The target was an orphan protein from Gammaproteobacteria.

Target sequence: MHNHIPTEQDWEGYQDDIDARYAYEYFFGKTIYELTEEFRQSVIERADELRFMPVRPFRYYIFALSHFIMEDNYLEGEGDMAVDCLFTLVLEKLNEYPENILPVMERLLPSLQFMADNVERYNISEEIYGSVPNRLQTILQRYRMLQH

Starting minibinder sequence: LRYLLRRGYPGYDPPYFALVMKRVIDRFVKRNPDRAEEILEEFRDVIEDLDSKESSGAPLDDDTVEDILDRVREIMEKYGEDLDDYLDALFRRR

Folding the sequences together gives this model.
């Protein structure tokens, strides 16, 4: 577990960006399983900090968010927000920094598929967030395009 | 407005702004379930505008952000609810 924690060197450069400094403050030195309370404090802010991580911490800690969702660790009534944050983050990375996320996409897909297959579990308002199955298809289409 | 400014980033980030506004709308709808259809109809144009802004990818200027905030606030006030309370709830978990 702790053998996979991103090192200080993996975080190099974080000091130059305030959002990366907040990411370092909350995430450094923890496993993906030790971030439950940090995500419970604010899913929106923790997911936003993932966006600005250096690539090696990003690839590790995106699974902290997926684990948080898959274990139903979100506060009551917040599962929809957590799912939305993850789907938004994944598509944004595929569109803007595909090299950062492509190596971990195959590991993410089963969780994304589970969420798309279990929308009722998360009480997701499709009128507001859109269809999670359709969002998954958009992600898959972009992923296929990036693979040539 | 401080909650919505991109830390270290000029202007408002469209995906982040849209996510926050949609979360406010969703919580408001879910706290008023007997009026949900009425409330969702009130917000239809705002949600469409948010989707358009998110798709553009360009940072939002202050006038655009203020316009959307005013529209959300005005709708919520019709039902006796305060936008600032909802925003505070999203960001008070430090």
């Amino acid at each position: 577990m702790h053998n996979h924690i991103p090192t200080e060197q993996d975080w190099e450069g974080y000091q130059d960006d305030i959002d990366a400094r907040y990411a370092y403050e909350y995430f450094f030195g923890k496993t993906i399983y030790e971030l439950t309370e940090e995500f419970r404090q604010s899913v929106i802010e923790r997911a936003d900090e993932l966006r600005f991580m250096p690539v090696r911490p990003f690839r590790y800690y995106i699974f902290a968010l997926s684990h948080f969702i898959m274990e139903d660790n979100y506060l009551e009534g917040e599962g929809d927000m957590a799912v939305d944050c993850l789907f938004t983050l994944v598509l944004e990375k595929l569109n803007e920094y595909p090299e950062n996320i492509l190596p971990v996409m195959e590991r993410l897909l089963p969780s994304l598929q589970f969420m798309a297959d279990n929308v009722e579990r998360y009480n997701i308002s499709e009128e507001i967030y859109g269809s999670v199955p359709n969002r998954l298809q958009t992600i898959l289409q972009r992923y296929r395009m990036l693979q040539h | 407005l401080r909650y919505l400014l991109r830390r270290g980033y000029p202007g408002y980030d469209p995906p982040y702004f849209a996510l926050v506004m949609k979360r406010v709308i969703d919580r408001f709808v879910k706290r008023n379930p007997d009026r949900a259809e009425e409330i969702l109809e009130e917000f239809r144009d705002v949600i469409e505008d948010l989707d358009s802004k998110e798709s553009s990818g360009a940072p939002l200027d202050d006038d655009t952000v203020e316009d959307i905030l005013d529209r959300v606030r005005e709708i919520m006030e019709k039902y006796g609810e305060d936008l600032d309370d909802y925003l505070d709830a999203l960001f008070r978990r430090r």

All structures were computed, and the effect of each replacement was inferred from those predictions rather than measured.

## Mutant 1: P15I

Pro15, in the binder's second helix, had no consistent contact with the target. P15I left the binder's predicted hold far tighter than that of the starting sequence, and this mutant became the working design.

Ile15 rested against the target's Arg51 and Glu92, while the neighbouring binder residue, Tyr16, gained a hydrogen bond to target Glu45. Long charged side chains have hydrocarbon stems, which probably offered isoleucine a surface to cover. Removing proline may also have eased the local backbone.

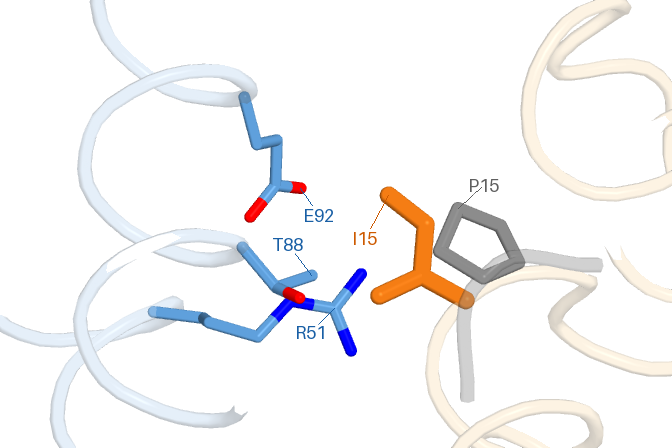
P15I with target Arg51, Thr88 and Glu92, showing the old side chain in gray, the new one in orange and target residues in blue. The close-ups each come from a single predicted structure, whose polar contacts are dashed; the description keeps to bonds found in a majority of the models.

## Mutant 2: L19Q

Leu19, a turn further along, only grazed the target's Ile44, Asp84, Cys85 and Thr88. L19Q rendered the binder more potent in its predicted binding and was carried forward.

Gln19 settled against target Ile44, although binder Asp26 lost its hydrogen bond to target Tyr129. An amide may have suited this partly polar patch better than a loosely fitting leucine.

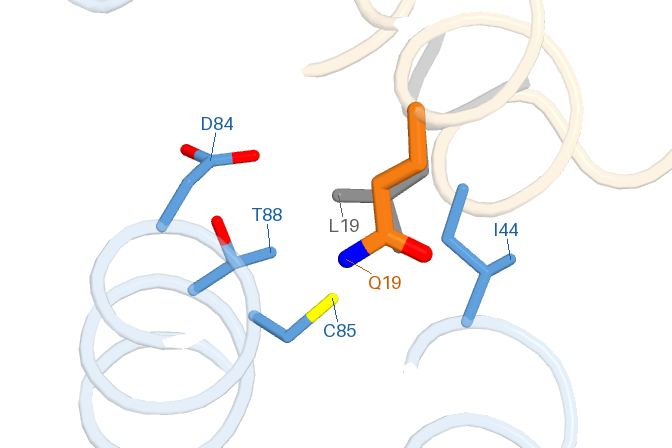
L19Q with target Ile44, Asp84, Cys85 and Thr88.

## Mutant 3: F91L

Phe91, in the binder's C-terminal tail, brushed target Glu45. Predicted affinity with F91L showed no real departure from the working design, so Phe91 stayed.

Leucine made the same glancing contact, suggesting that the aromatic ring added little.

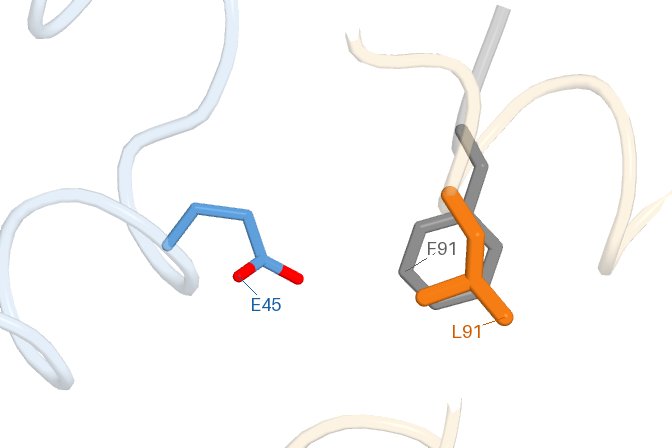
F91L beside target Glu45.

## Mutant 4: D13N, L40I and R93K

The binder's loop residue Asp13 formed a salt bridge with target Arg51 while lying near the like-charged Asp48. Leu40, in its third helix, lay against target Glu127 and Ile128, and Arg93, in its tail, skimmed target Gln41. Bearing D13N, L40I and R93K, the binder was predicted to bind less strongly, and the set was dropped.

Asn13 lacked the salt bridge, Ile40 reached target Glu127 but no longer Ile128, and Lys93 found no regular partner. Binder Ile15 also parted from target Arg51. Lost charge pairing or poorer hydrophobic packing could have explained the decline, but no single replacement could be blamed.

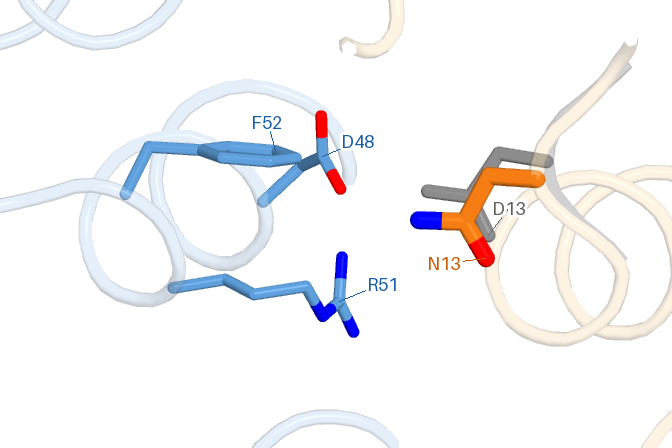
D13N with target Asp48, Arg51 and Phe52.

## Mutant 5: G8N

Gly8, in the loop after the binder's first helix, was just within reach of target Ile18 and Asp19. G8N left the modelled hold much as it was and was not kept.

Asn8 leaned on target Ile18, and binder Leu90 and Phe91 gained packing, but binder Tyr16 and Gln19 lost contacts. These shifts may have cancelled out.

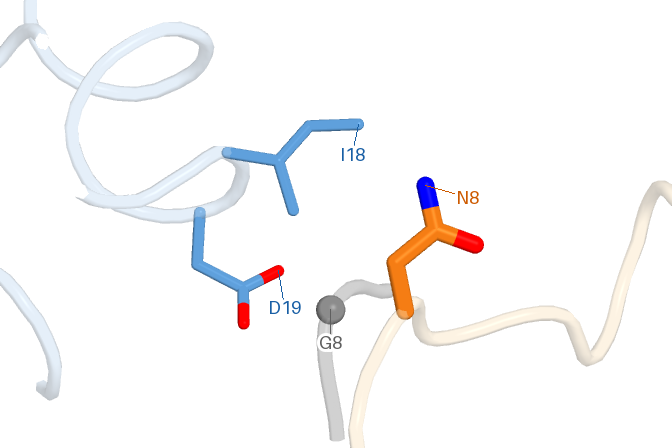
G8N beside target Ile18 and Asp19.

## Mutant 6: Y3F

Tyr3, in the binder's first helix, made no lasting contact with the target. Y3F rendered the binder neither more nor less potent in the prediction, and tyrosine remained.

Phe3 was equally unengaged, so the missing hydroxyl probably had no role at the interface.

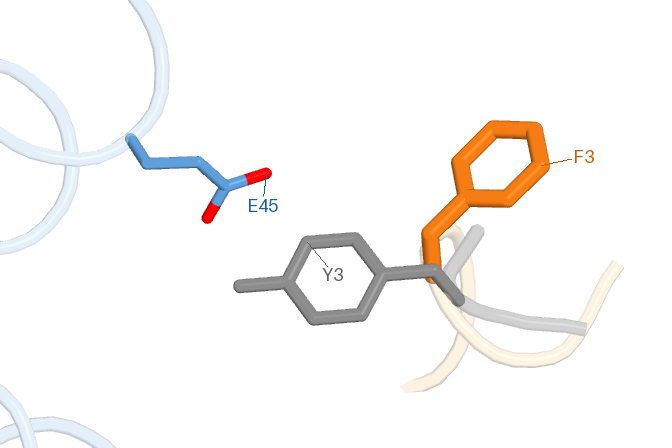
Y3F with target Glu45.

## Mutant 7: R7A, G8M and I15H

Arg7, in the binder's first helix, formed salt bridges with target Asp19, Glu45 and Asp48. Binder Gly8 grazed target Ile18 and Asp19, and binder Ile15 lay against target Arg51 and Glu92. With R7A, G8M and I15H, computed affinity declined from that of the working design, and none was retained.

Neither Ala7 nor Met8 engaged the target. His15 touched target Thr88 and Glu92 and hydrogen-bonded to Glu96, but no longer covered Arg51. The cost might have come from the lost salt bridges, a less flexible loop or a more polar residue at position 15; this mutant could not separate them.

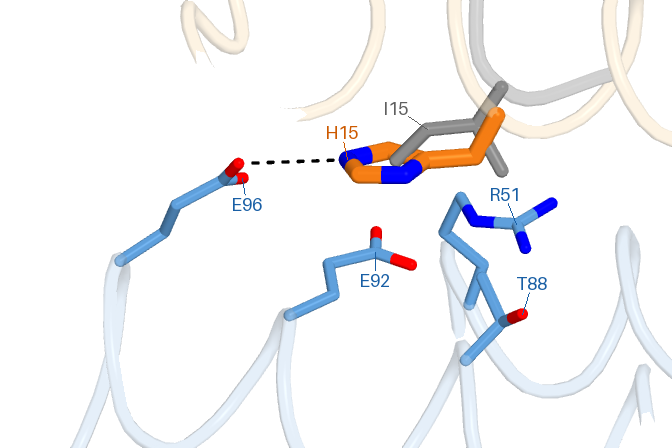
I15H with target Arg51, Thr88, Glu92 and Glu96.

## Mutant 8: K30L

Lys30, in the binder's second helix, paired with target Asp80 and hydrogen-bonded to the backbone of target Gly77. Carrying K30L, the binder was expected to bind with about the same strength, and lysine stayed.

Leu30 made no persistent contact, and the salt bridge from binder Arg23 to target Asp80 also disappeared. These polar links apparently gave little net benefit, perhaps because water could satisfy the same groups.

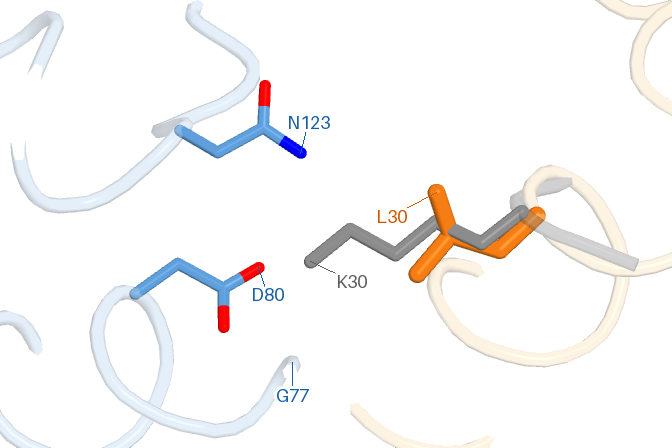
K30L with target Gly77, Asp80 and Asn123.

## Mutant 9: R7Y

This replacement removed binder Arg7, the salt-bridge partner of target Asp19, Glu45 and Asp48. R7Y left the predicted hold essentially unchanged and was not adopted.

Tyr7 had no stable target contact, so those bridges seemed dispensable. That cast suspicion on G8M or I15H in mutant 7, although alanine need not behave like tyrosine.

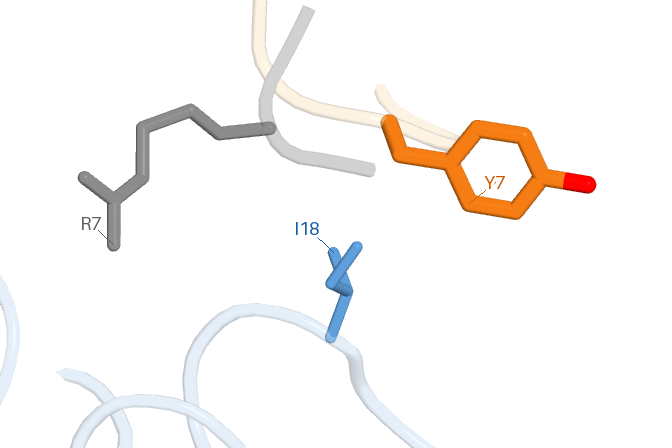
R7Y with target Ile18, the old binder overlaid on the new pose.

## Mutant 10: V20L

Val20, in the binder's second helix, lightly touched target Ile44. V20L made the binder no more and no less potent in modelled binding, so valine was retained.

The longer leucine reached target Ile44 more fully, but presumably buried too little extra surface to matter.

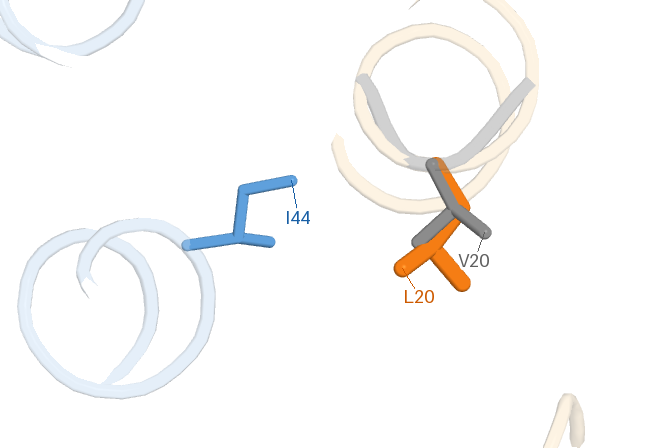
V20L beside target Ile44.

## Mutant 11: Y3W

Y3W put a larger ring in place of binder Tyr3, which had no regular target partner. Expected affinity stayed level with the working design, which was kept.

Trp3 did not engage the target either. As with phenylalanine, the choice of ring seemed unimportant here.

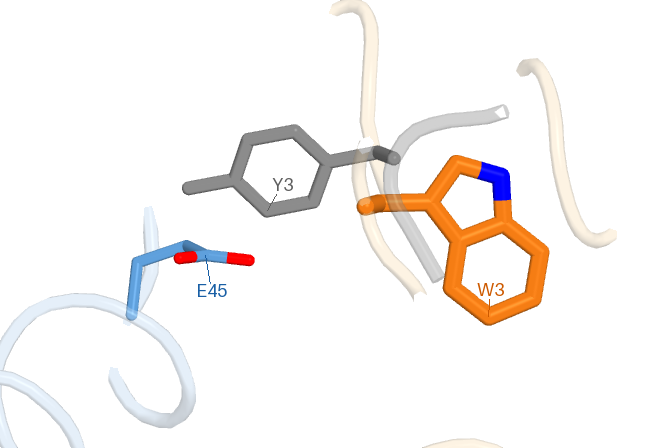
Y3W with target Glu45.

## Mutant 12: R23H

Arg23, in the binder's second helix, lay against target Ile44, Glu78 and Met81, formed salt bridges with Glu78 and Asp80, and hydrogen-bonded to the Gly77 backbone. With R23H, the binder bound with much the same predicted strength, and the replacement was set aside.

His23 contacted target Ile44, Met81 and Tyr129 and hydrogen-bonded to Asp84. Either these contacts compensated, or arginine had contributed less than its network suggested.

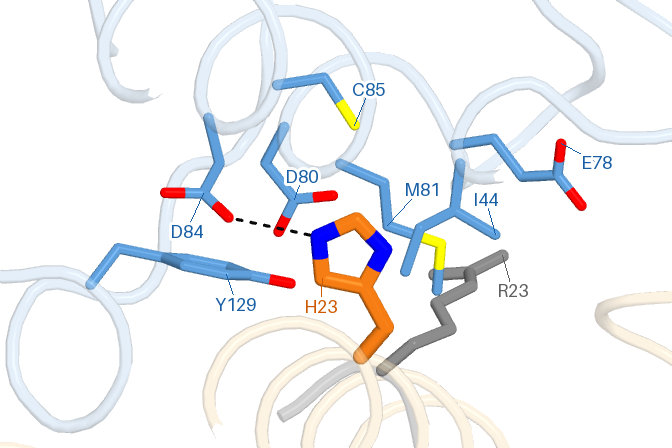
R23H with target Ile44, Glu78, Asp80, Met81, Asp84 and Tyr129.

## Mutant 13: R94E

Arg94, the binder's C-terminal residue, made only marginal contact with target Gln41. R94E left the computed hold about where it was and was not carried forward.

Glu94 had no settled partner. A mobile chain end probably accommodated the charge reversal by facing solvent.

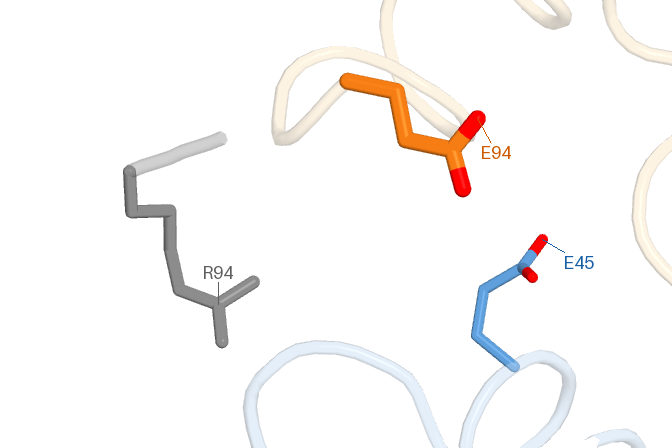
R94E with target Glu45, the old binder overlaid on the new pose.

## Mutant 14: R23G, D26S and E74D

Binder Arg23 contacted target Ile44, Gly77, Glu78, Asp80 and Met81. Asp26, on the same helix, rested on target Ile128 and Tyr129 but sat near the negative charge of target Asp80. Glu74, in the binder's fourth helix, had no consistent target contact. Together, R23G, D26S and E74D rendered the binder more potent in predicted binding, and this mutant became the working design.

Ser26 hydrogen-bonded to target Asp80 and stayed against Tyr129. Gly23 merely brushed target Met81 and Tyr129, and binder Asp74 remained unengaged. Nearby, the backbone of binder Lys22 hydrogen-bonded to target Tyr129 and binder Arg27 met target Met81, although binder Gln19 lost its packing against target Ile44.

Exchanging repulsion for a hydrogen bond plausibly helped, and smaller side chains may have let the helix settle differently. The gain could be credited only to the set.

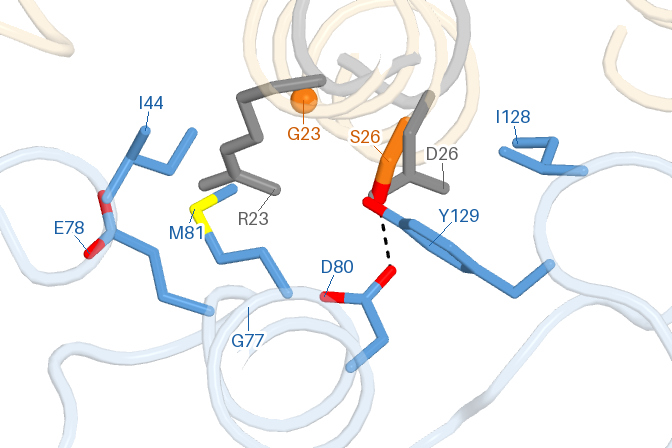
R23G and D26S with target Ile44, Gly77, Glu78, Asp80, Met81, Ile128 and Tyr129.

## Mutant 15: D70N

Asp70, in the binder's fourth helix, lay away from the target. Predicted affinity with D70N did not depart appreciably from the working design, so aspartate stayed.

Asn70 was also out of reach, which probably explained why removing the charge mattered so little.

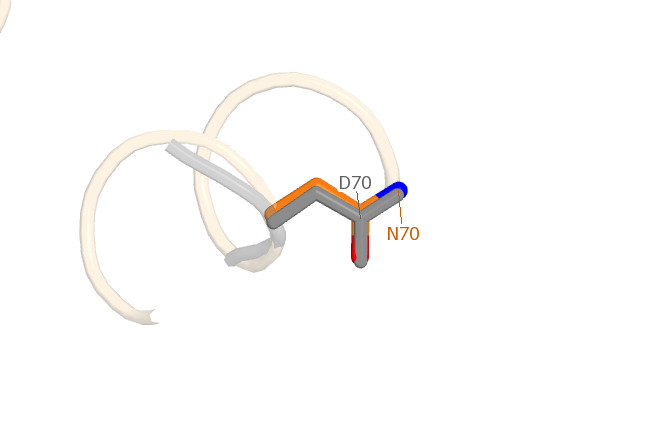
D70N, with no target residue near enough to be drawn.

## Mutant 16: S52A, S56A and L69A

Ser52 and Ser56, in the binder's third helix, and Leu69, in its fourth, had no sustained target contacts. Bearing S52A, S56A and L69A, the binder was predicted to bind about as strongly as before, and the set was not kept.

The alanines made no contacts either, suggesting that these positions had little bearing on the interface.

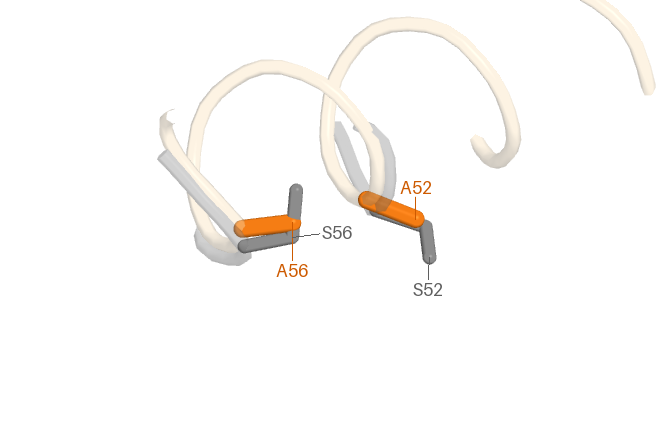
S52A and S56A, with no target residue near enough to be drawn.

## What the predictions favored

The best design was mutant 14, which carried P15I, L19Q, R23G, D26S and E74D. It was predicted to bind far better than the start, and its interface was modelled with confidence.

Final sequence: LRYLLRRGYPGYDPIYFAQVMKGVISRFVKRNPDRAEEILEEFRDVIEDLDSKESSGAPLDDDTVEDILDRVRDIMEKYGEDLDDYLDALFRRR

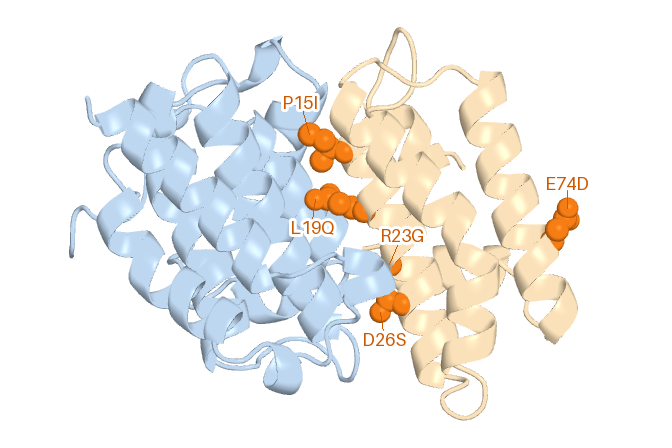
The final complex, with the target in pale blue, the binder in pale orange and side chains that differ from the start as orange spheres.

The binder's second helix carried most of the interface. There, the predictions favored hydrophobic isoleucine at position 15, against target Arg51 and Glu92, and polar glutamine over leucine at 19. They also favored, as part of one set, glycine at 23 and a small, neutral hydrogen-bond donor at 26, facing target Asp80.

Nonpolar contacts supported this core: binder Tyr16 lay on target Ile44, and binder Ile25, Leu40 and Ile47 gathered around target Ile128, though none was tested alone. The salt bridges of binder Arg7, Arg23 and Lys30 appeared expendable, and single replacements at the binder's ends or away from the interface brought no predicted gain.

The predictions argued against two combinations: removing the charge of Asp13 while altering Leu40 and Arg93, and putting histidine at 15 while replacing Arg7 and Gly8. Both cost the binder contact with target Arg51, making that patch a prudent one to preserve.